A nanobody against a Bacteroidales PaaI family thioesterase

This site on a PaaI family thioesterase from Bacteroidales poses a problem of mixed chemistry. Its strands present valine and isoleucines among charged side chains, and the adjoining loop carries a glutamate, a threonine and an asparagine. A binder has to cover the nonpolar surface while finding partners for the polar groups it takes away from water.

Target sequence: MEEKEHIHYDQFAKNSGIKLVEAKNGEAIAKMEIRNMHLNGLNLVHGGALFTLADFTLGAAVNSLGGAHVTMSASIHYVKSAKEGTLIGISKQVSAGRTIATYDVEIRLEATNDLIAIVRGNSFKKS

Starting nanobody sequence: EVQLVESGGGLVQAGGSLRLSCVASGITLNGRWLAWYRQPPGNERDWVATIVRSYASAADSVKGRFTVSRDNAKNTLYLQMNSLEPEDTATYYCWDTDSKIWGQGTLVTVSS

Modelled complex:
């Protein structure tokens, strides 16, 4: 009866400072304030942190349709570096079948709207 | 041709309120990443507030006082400014990220 909200148990995202802004109707927005923990050796946001935000956003989007989904594959393209401010992940559904859904996620800086990274990913419905 | 036209600026006493409007033509504002920026006299343009889909946020300096919103039917972006302070004196601009278009700006002067 009670549906588990798997997104709220994502300890990696939680410890990364990722917060869900919205997840409904197959779309999601999430944010992550850049902190020292996110920076690589050049004091720029780590590519892994960007991917984590994008993957969280994709998962939130597809799971808002119901069921439990996991990321099956994803590719990320890093467009511009970032070092401070708040990053916003914004999903865009490309397609959604019964089992497989495809999403784009854009990561942008809140204050400048600069495109930092874009992800295309596929999800697989487990249940 | 894409145009953004701001209005609603003026002279207001500290503690007062104003609502700025940004009417768009040539584009539909629904779903777009839109923002308000301001340029204080003799200074650089600073971010004020952003709206994209259901997400709206404002810079720390105006958080709790300024609210960004959008009316898709009127193709208009709004900035509600409450509890205005002299430091809020600036020319306010709306911005559309996709078209990379600024409006002409509307001047807000807050007197003490």
């Amino acid at each position: 009866m009670e549906e588990k909200e798997h997104i709220h148990y994502d300890q990696f995202a939680k410890n990364s400072g990722i917060k869900l802004v919205e997840a409904k109707n197959g779309e999601a927005i999430a944010k992550m304030e850049i902190r020292n923990m996110h920076l690589n050796g050049l004091n720029l946001v780590h590519g892994g942190a960007l991917f984590t935000l994008a993957d969280f956003t994709l998962g939130a989007a597809v799971n808002s349709l119901g069921g439990a989904h996991v990321t099956m594959s994803a590719s990320i393209h890093y467009v511009k570096s970032a070092k401070e401010g708040t990053l916003i992940g914004i999903s865009k559904q490309v397609s959604a079948g019964r089992t497989i859904a495809t999403y784009d996620v854009e990561i942008r800086l809140e204050a400048t709207n600069d495109l930092i990274a874009i992800v295309r990913g596929n999800s697989f419905k487990k249940s | 041709e894409v145009q953004l036209v701001e209005s609603g600026g003026g002279l207001v006493q500290a503690g007062g309120s104003l609502r700025l409007s940004c009417v768009a033509s040539g584009i539909t504002l629904n779903g777009r990443w839109l923002a308000w920026y301001r340029q204080p006299p003799g200074n650089e343009r600073d971010w004020v507030a952003t709206i994209v889909r259901s997400y709206a946020s404002a810079a720390d300096s105006v958080k709790g006082r300024f609210t960004v919103s959008r009316d898709n039917a009127k193709n208009t972006l709004y900035l509600q400014m409450n509890s205005l302070e002299p430091e809020d004196t600036a020319t306010y601009y709306c911005w559309d990220t996709d078209s990379k278009i600024w409006g002409q700006g509307t001047l807000v002067t807050v007197s003490s």

All structures and outcomes here come from computation, not from experiment. Numbering runs sequentially along each chain and follows no antibody scheme. Each trial is built on and compared with the best design so far, called the reference.

At the start, binder W33 in CDR1 lies against target I88, I90, R108, L109, E110 and N113. From CDR2, binder T50, Y55 and S57 hydrogen bond to target E110, while R53 and S54 reach the strands. Framework Y37 and W47 meet the target loop around A111, and T97 in CDR3 hydrogen bonds to target N113.

Trial 1, R53W+S57D, gives a large predicted loss, and the starting design remains the reference. Binder R53 rests on target I29 and hydrogen bonds to the S91 backbone, while binder S57 bonds to target E110. The variant has no reliable pose. An aspartate would put negative charge next to that glutamate, and tryptophan lacks the flexible reach of arginine, so either could be responsible.

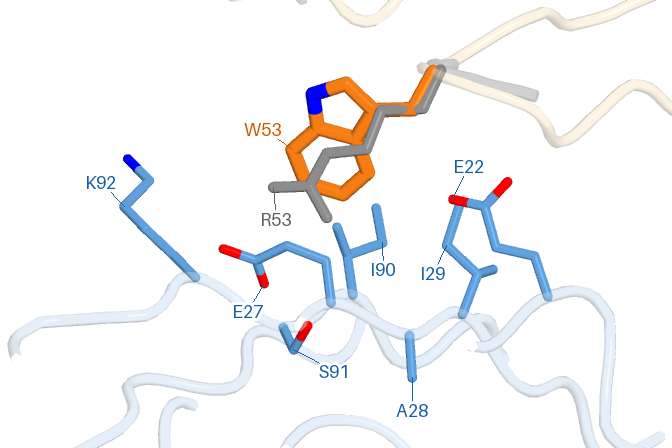
R53W laid onto the reference pose near target E22, I29 and S91, with the old side chain gray, the new one orange and target residues blue. Only one of the repeated predictions is pictured each time, with dashes for its possible hydrogen bonds; the description keeps to bonds found in a majority of the models.

In trial 2, R32K+V52F, predicted affinity increases, and the variant becomes the reference. Binder position 32 in CDR1 has no consistent target contact as either residue. In CDR2, V52 only grazes target I29 and I90, whereas F52 packs against both. Binder R53 trades its bond to the S91 backbone for a salt bridge with target E22, and binder W33 loses contact with target R108 and L109. A larger nonpolar side chain covering two isoleucines is the likely explanation, though the substitutions are not separated.

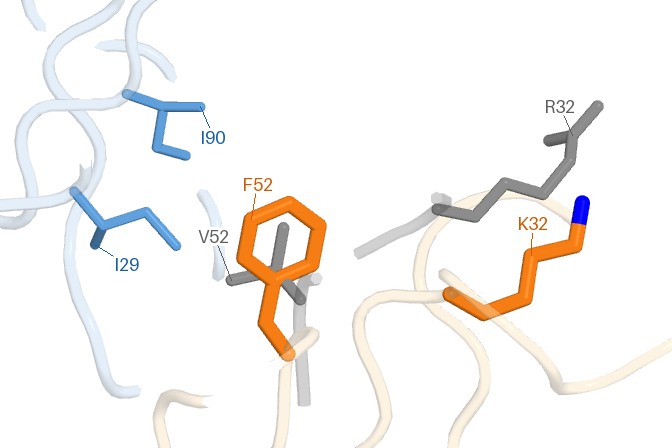
V52F+R32K, with target I29 and I90.

With W33M+S99D in trial 3, predicted affinity falls, and the reference is unchanged. Binder W33 covers target I88, I90, E110 and N113, but M33 only brushes I90 and N113. Position 99 in CDR3 makes no steady contact before or after. The lost ring surface could matter, as could added negative charge facing an acidic site.

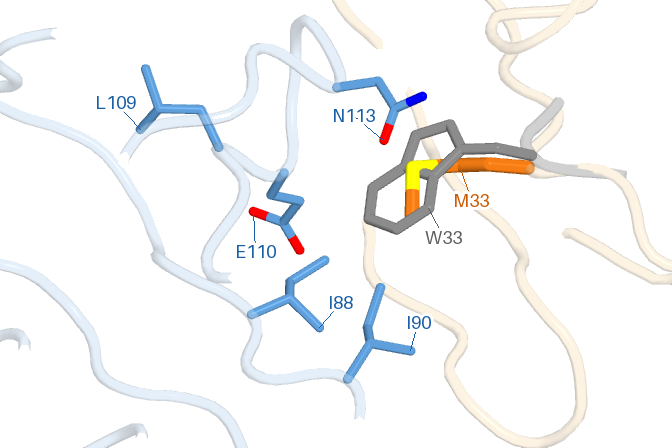
W33M, with target I88, I90, L109, E110 and N113.

Trial 4 introduces T50S+Y55R, and predicted affinity decreases sharply. Binder T50 hydrogen bonds to the backbone of target E110. Binder Y55 also bonds to E110 and packs on it and on target V21, K31 and I88. No dependable pose remains, and the pair is dropped. Arginine could in principle pair with the glutamate, but it would replace an aromatic ring and bring positive charge near target K31. The share due to T50S cannot be read from this pair.

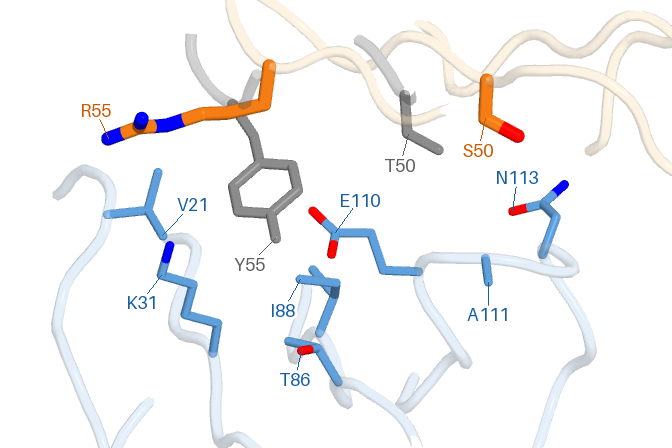
Y55R+T50S, with target V21, K31, I88, E110 and A111.

S57K, in trial 5, produces a large predicted loss and is not kept. The hydroxyl of binder S57 hydrogen bonds to target E110, and with lysine the complex cannot be placed with confidence. Opposite charge alone is evidently not enough. The position probably needs a short side chain that meets the glutamate at close range, among the other binder groups already gathered there.

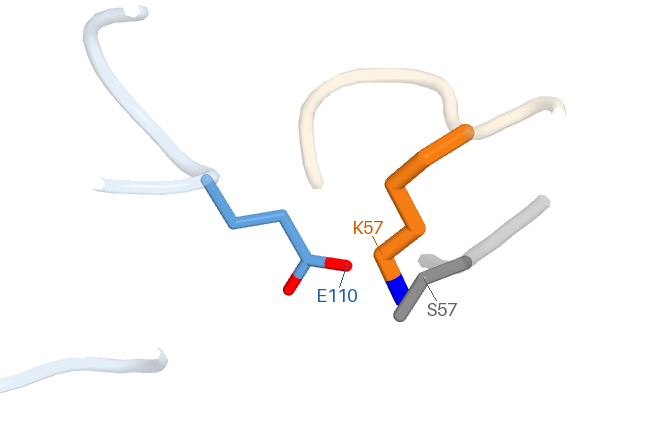
S57K, with target E110.

Trial 6, N30S+W33M, yields a predicted gain and becomes the reference. Binder position 30 in CDR1 has no steady contact as asparagine or serine. M33 gives up the tryptophan's contacts with target I88, I90 and E110 and packs only on N113, while binder W95 in CDR3 now packs on target T112. Since W33M also appears in trial 3, its companion substitution seems to matter. N30S might alter the shape of CDR1, or S99D might have been the earlier liability; the contacts do not settle this.

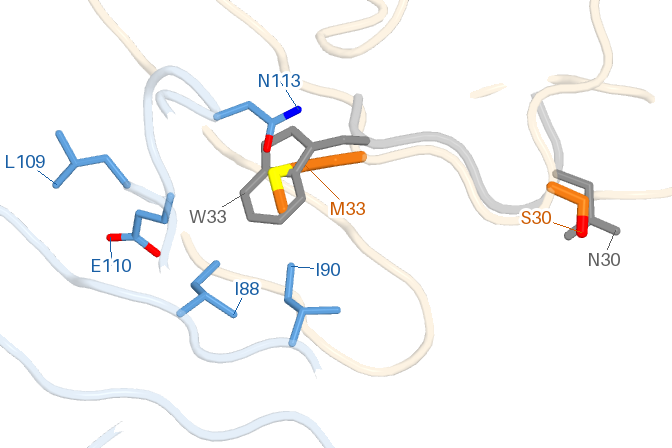
W33M+N30S, with target I88, I90, L109, E110 and N113.

For M33Q in trial 7, predicted affinity falls steeply, so methionine stays. Binder M33 packs on target N113, whereas the glutamine variant has no trustworthy pose. The two side chains are similar in length, but an amide needs hydrogen bonding partners, and it may find too few this close to target I88 and I90.

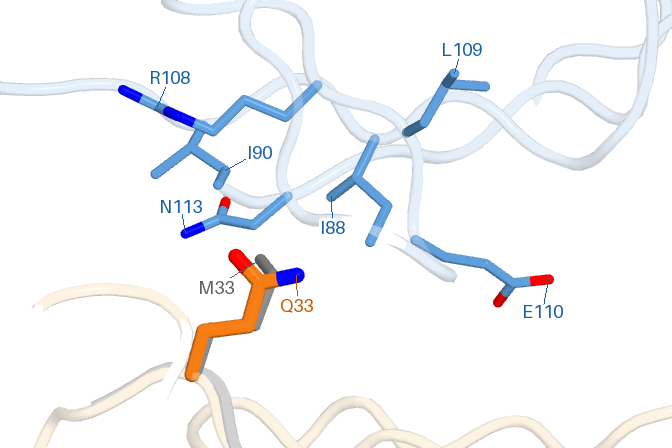
M33Q laid onto the reference pose, with target I88, I90, E110 and N113.

Trial 8 is R53P, which brings a large predicted loss and is discarded. Binder R53 forms the salt bridge with target E22 and lies against I29, and no convincing pose is found without it. Proline can supply neither the charge nor the reach, and it also restricts the CDR2 backbone, so the loss may reflect loop shape as well as missing contacts.

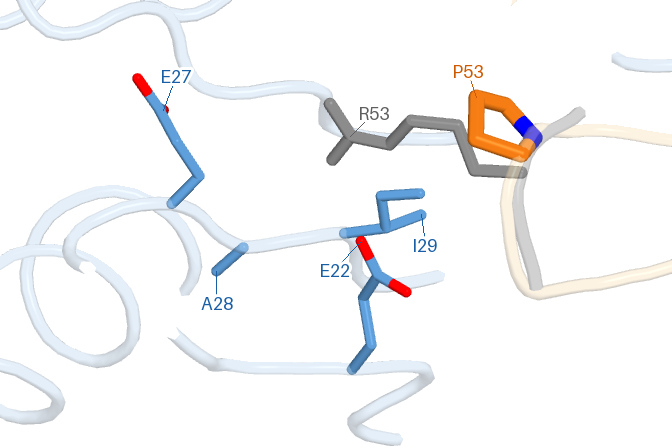
R53P laid onto the reference pose, with target E22 and I29.

In trial 9, F52S+S54P, predicted affinity decreases greatly, and the reference stands. Binder F52 covers target I29 and I90, and binder S54 hydrogen bonds to target E22. The variant's pose is uncertain. Serine is too small and polar to cover the isoleucines, and proline has no hydroxyl for the glutamate, so both are plausible causes.

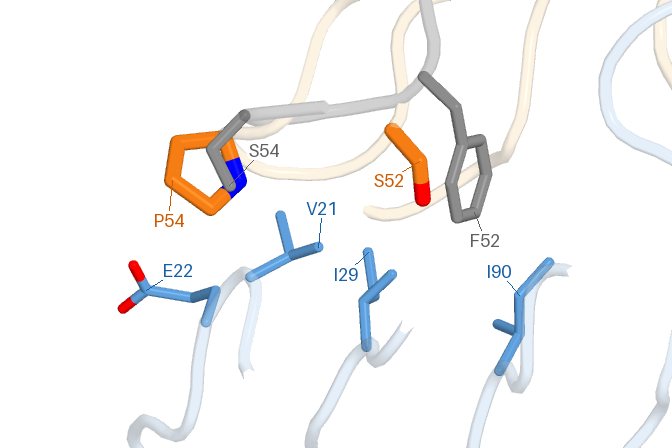
F52S+S54P, with target V21, E22, I29 and I90.

Trial 10 makes the substitution M33L, with a large predicted loss, and it is set aside. Binder L33 still packs on target N113 as methionine does, but binder W95 no longer packs on target T112. This small change in contacts hardly explains so large a loss. Taken with M33Q, it suggests that the position benefits from a side chain that is at once nonpolar, unbranched and flexible.

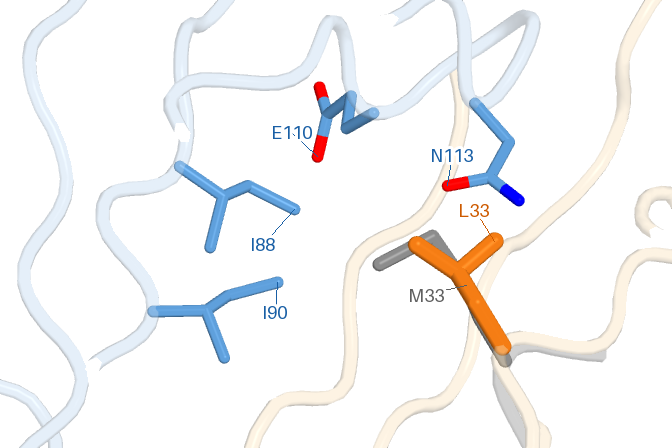
M33L, with target I88, I90, E110 and N113.

S54A+Y55R follows in trial 11, where predicted affinity falls a long way and neither substitution is kept. The variant removes the hydroxyl with which binder S54 bonds to target E22, along with the Y55 ring that spans target V21, K31, I88 and E110. It has no reliable pose. Y55R now accompanies a large loss with two different partners, which casts suspicion on it without isolating it.

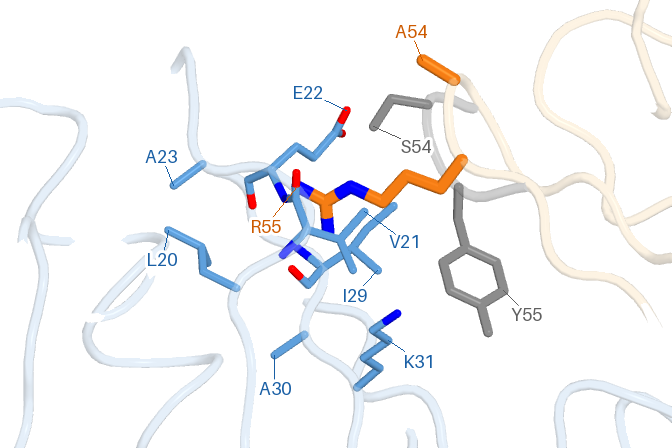
Y55R+S54A laid onto the reference pose, with target V21, E22, I29 and K31.

Trial 12, M33L+T97H, results in a large predicted loss, leaving the reference as it is. The pose shifts. Binder T97 had packed on and hydrogen bonded to target N113, but H97 only skims target E106 and R108, and L33 just grazes I90. Binder R53 gains packing on target E22, while three other binder contacts go: T50 to the E110 backbone, Y55 to K31 and W95 to T112. M33L is already costly alone, so the effect of histidine is unclear.

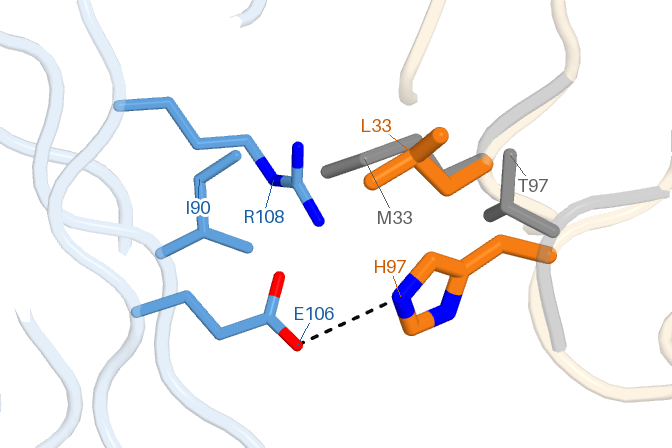
T97H+M33L, with the old binder laid onto the new pose and target I90, E106 and R108 drawn.

With S54T+Y55E in trial 13, predicted affinity decreases heavily, and the pair is dropped. The binder moves, and neither new residue holds a steady contact, where S54 had bonded to target E22 and Y55 to E110. Binder Y37 switches its hydrogen bond from the backbone of target A111 to that of E110, binder T50 loses its bond there, and R53 leaves target I29. A glutamate in place of the ring would plausibly be repelled by E110, although threonine may contribute too.

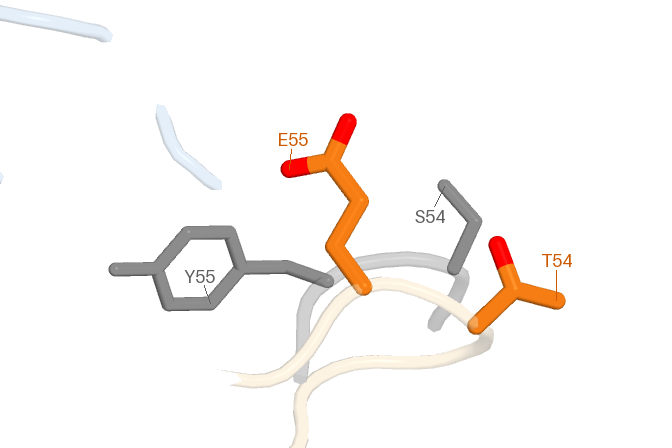
Y55E+S54T, with the old binder laid onto the new pose and no target residue near enough to draw.

Trial 14 takes T50S alone, and the outcome is a large predicted loss, so threonine stays. In the reference, binder T50 both bonds to the backbone of target E110 and packs on that residue. With serine, no pose is well defined. Serine retains the hydroxyl, so the missing methyl group probably matters, by filling space or by orienting the hydrogen bond. T50S could therefore be enough to explain trial 4.

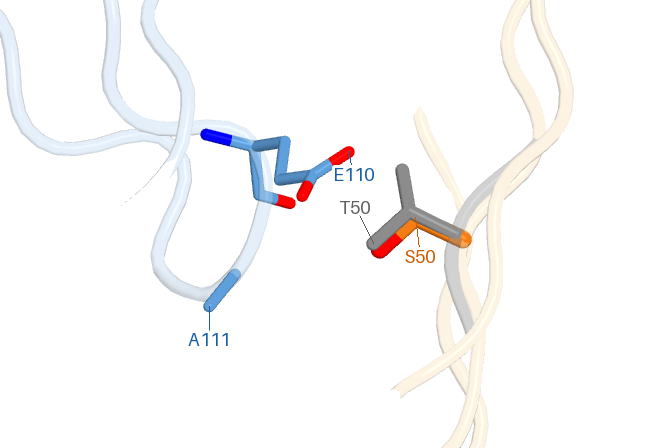
T50S laid onto the reference pose, with target E110 and A111.

In trial 15, Y55N+T97R, predicted affinity falls sharply, and the reference is retained. Binder Y55 links the target strands to E110, and binder T97 sits against target N113. The variant cannot be placed reliably. Asparagine is likely too short to do the tyrosine's work, and arginine may be too long for the threonine's close contact, but their effects are not separable.

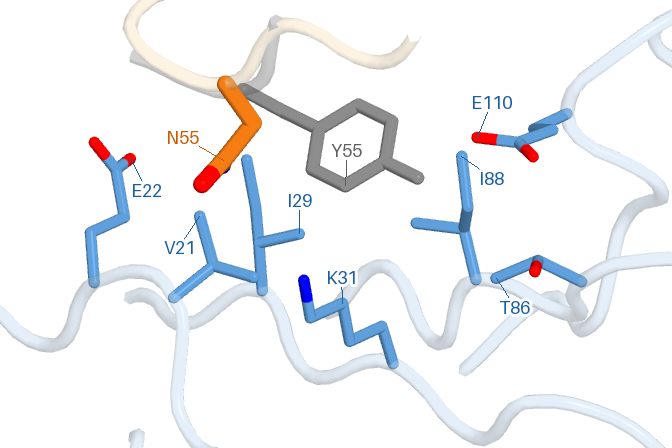
Y55N laid onto the reference pose, with target V21, K31, I88 and E110.

Trial 16 applies R53L+S54D, for a large predicted loss, and is not carried forward. Both original binder residues engage target E22, one by a salt bridge and one by a hydrogen bond, and the variant has no dependable pose. Leucine might still cover target I29, but the pair removes a positive charge and adds a negative one beside the glutamate, which probably turns attraction into repulsion.

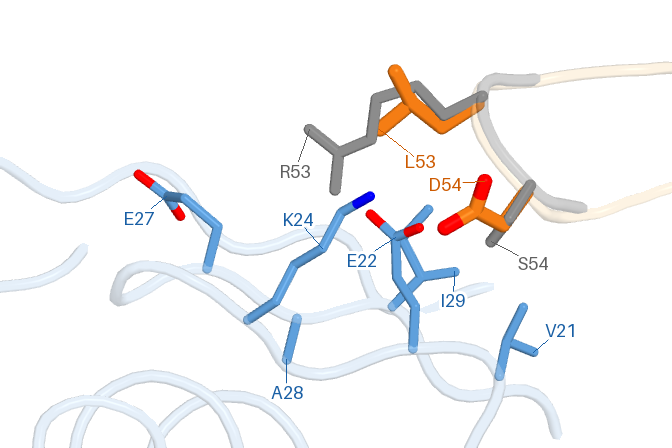
R53L+S54D laid onto the reference pose, with target V21, E22 and I29.

K100N, in trial 17, gives a predicted gain and becomes the reference. Binder K100 in CDR3 makes only a glancing contact with target T112, and N100 has no steady contact. The gain belongs to this single substitution, but these contacts do not explain it.

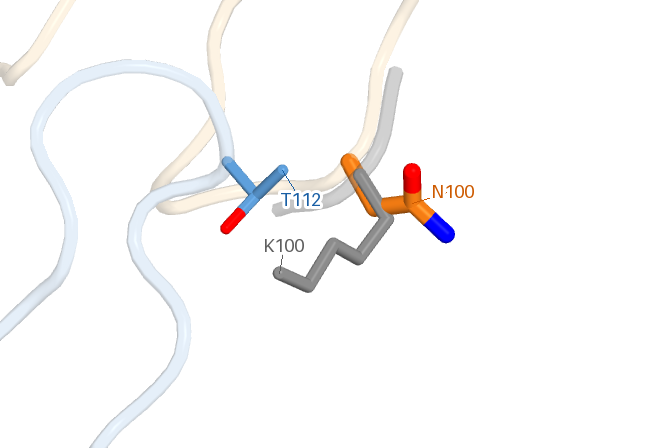
K100N, with target T112.

The best design overall is that of trial 17, carrying N30S+R32K+W33M+V52F+K100N. It shows a large predicted gain over the start, and its interface is modelled with confidence.

Final nanobody sequence: EVQLVESGGGLVQAGGSLRLSCVASGITLSGKMLAWYRQPPGNERDWVATIFRSYASAADSVKGRFTVSRDNAKNTLYLQMNSLEPEDTATYYCWDTDSNIWGQGTLVTVSS

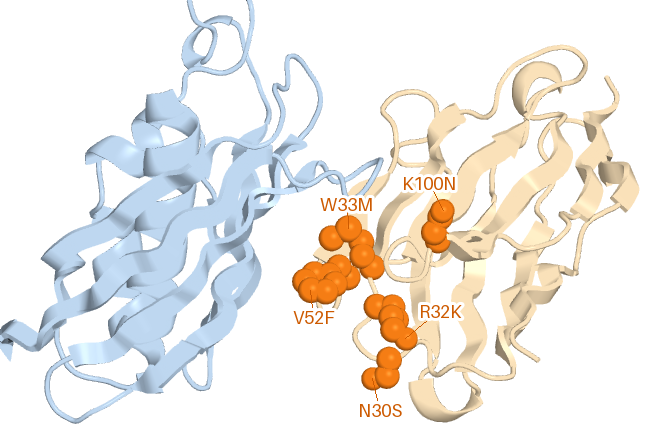
The whole final complex, with the target pale blue, the binder pale orange and side chains that differ from the start as orange spheres.

The predictions favor a binder whose CDR2 carries much of the interface. Around target E110, they favor threonine at binder position 50, a short hydroxyl side chain at 57, and at 55 a tyrosine that also covers target V21, K31 and I88. Target E22 suits a long positive side chain at binder 53 and a small hydrogen bond donor at 54, while target I29 and I90 suit a large nonpolar ring at 52. The evidence is most direct for positions 50, 53 and 57, since 52, 54 and 55 change only in pairs.

Along the target loop, the favored design holds N113 with binder M33, T97 and a hydrogen bond from D98, T112 with W95, and A111 with framework Y37 and W47. Methionine is preferred to leucine or glutamine at binder 33, and asparagine to lysine at 100. The predictions argue against acidic residues next to the two target glutamates, proline in CDR2, and replacing a close hydroxyl contact with a long charged side chain. Even conservative substitutions such as T50S and M33L are predicted to cost much of the fit.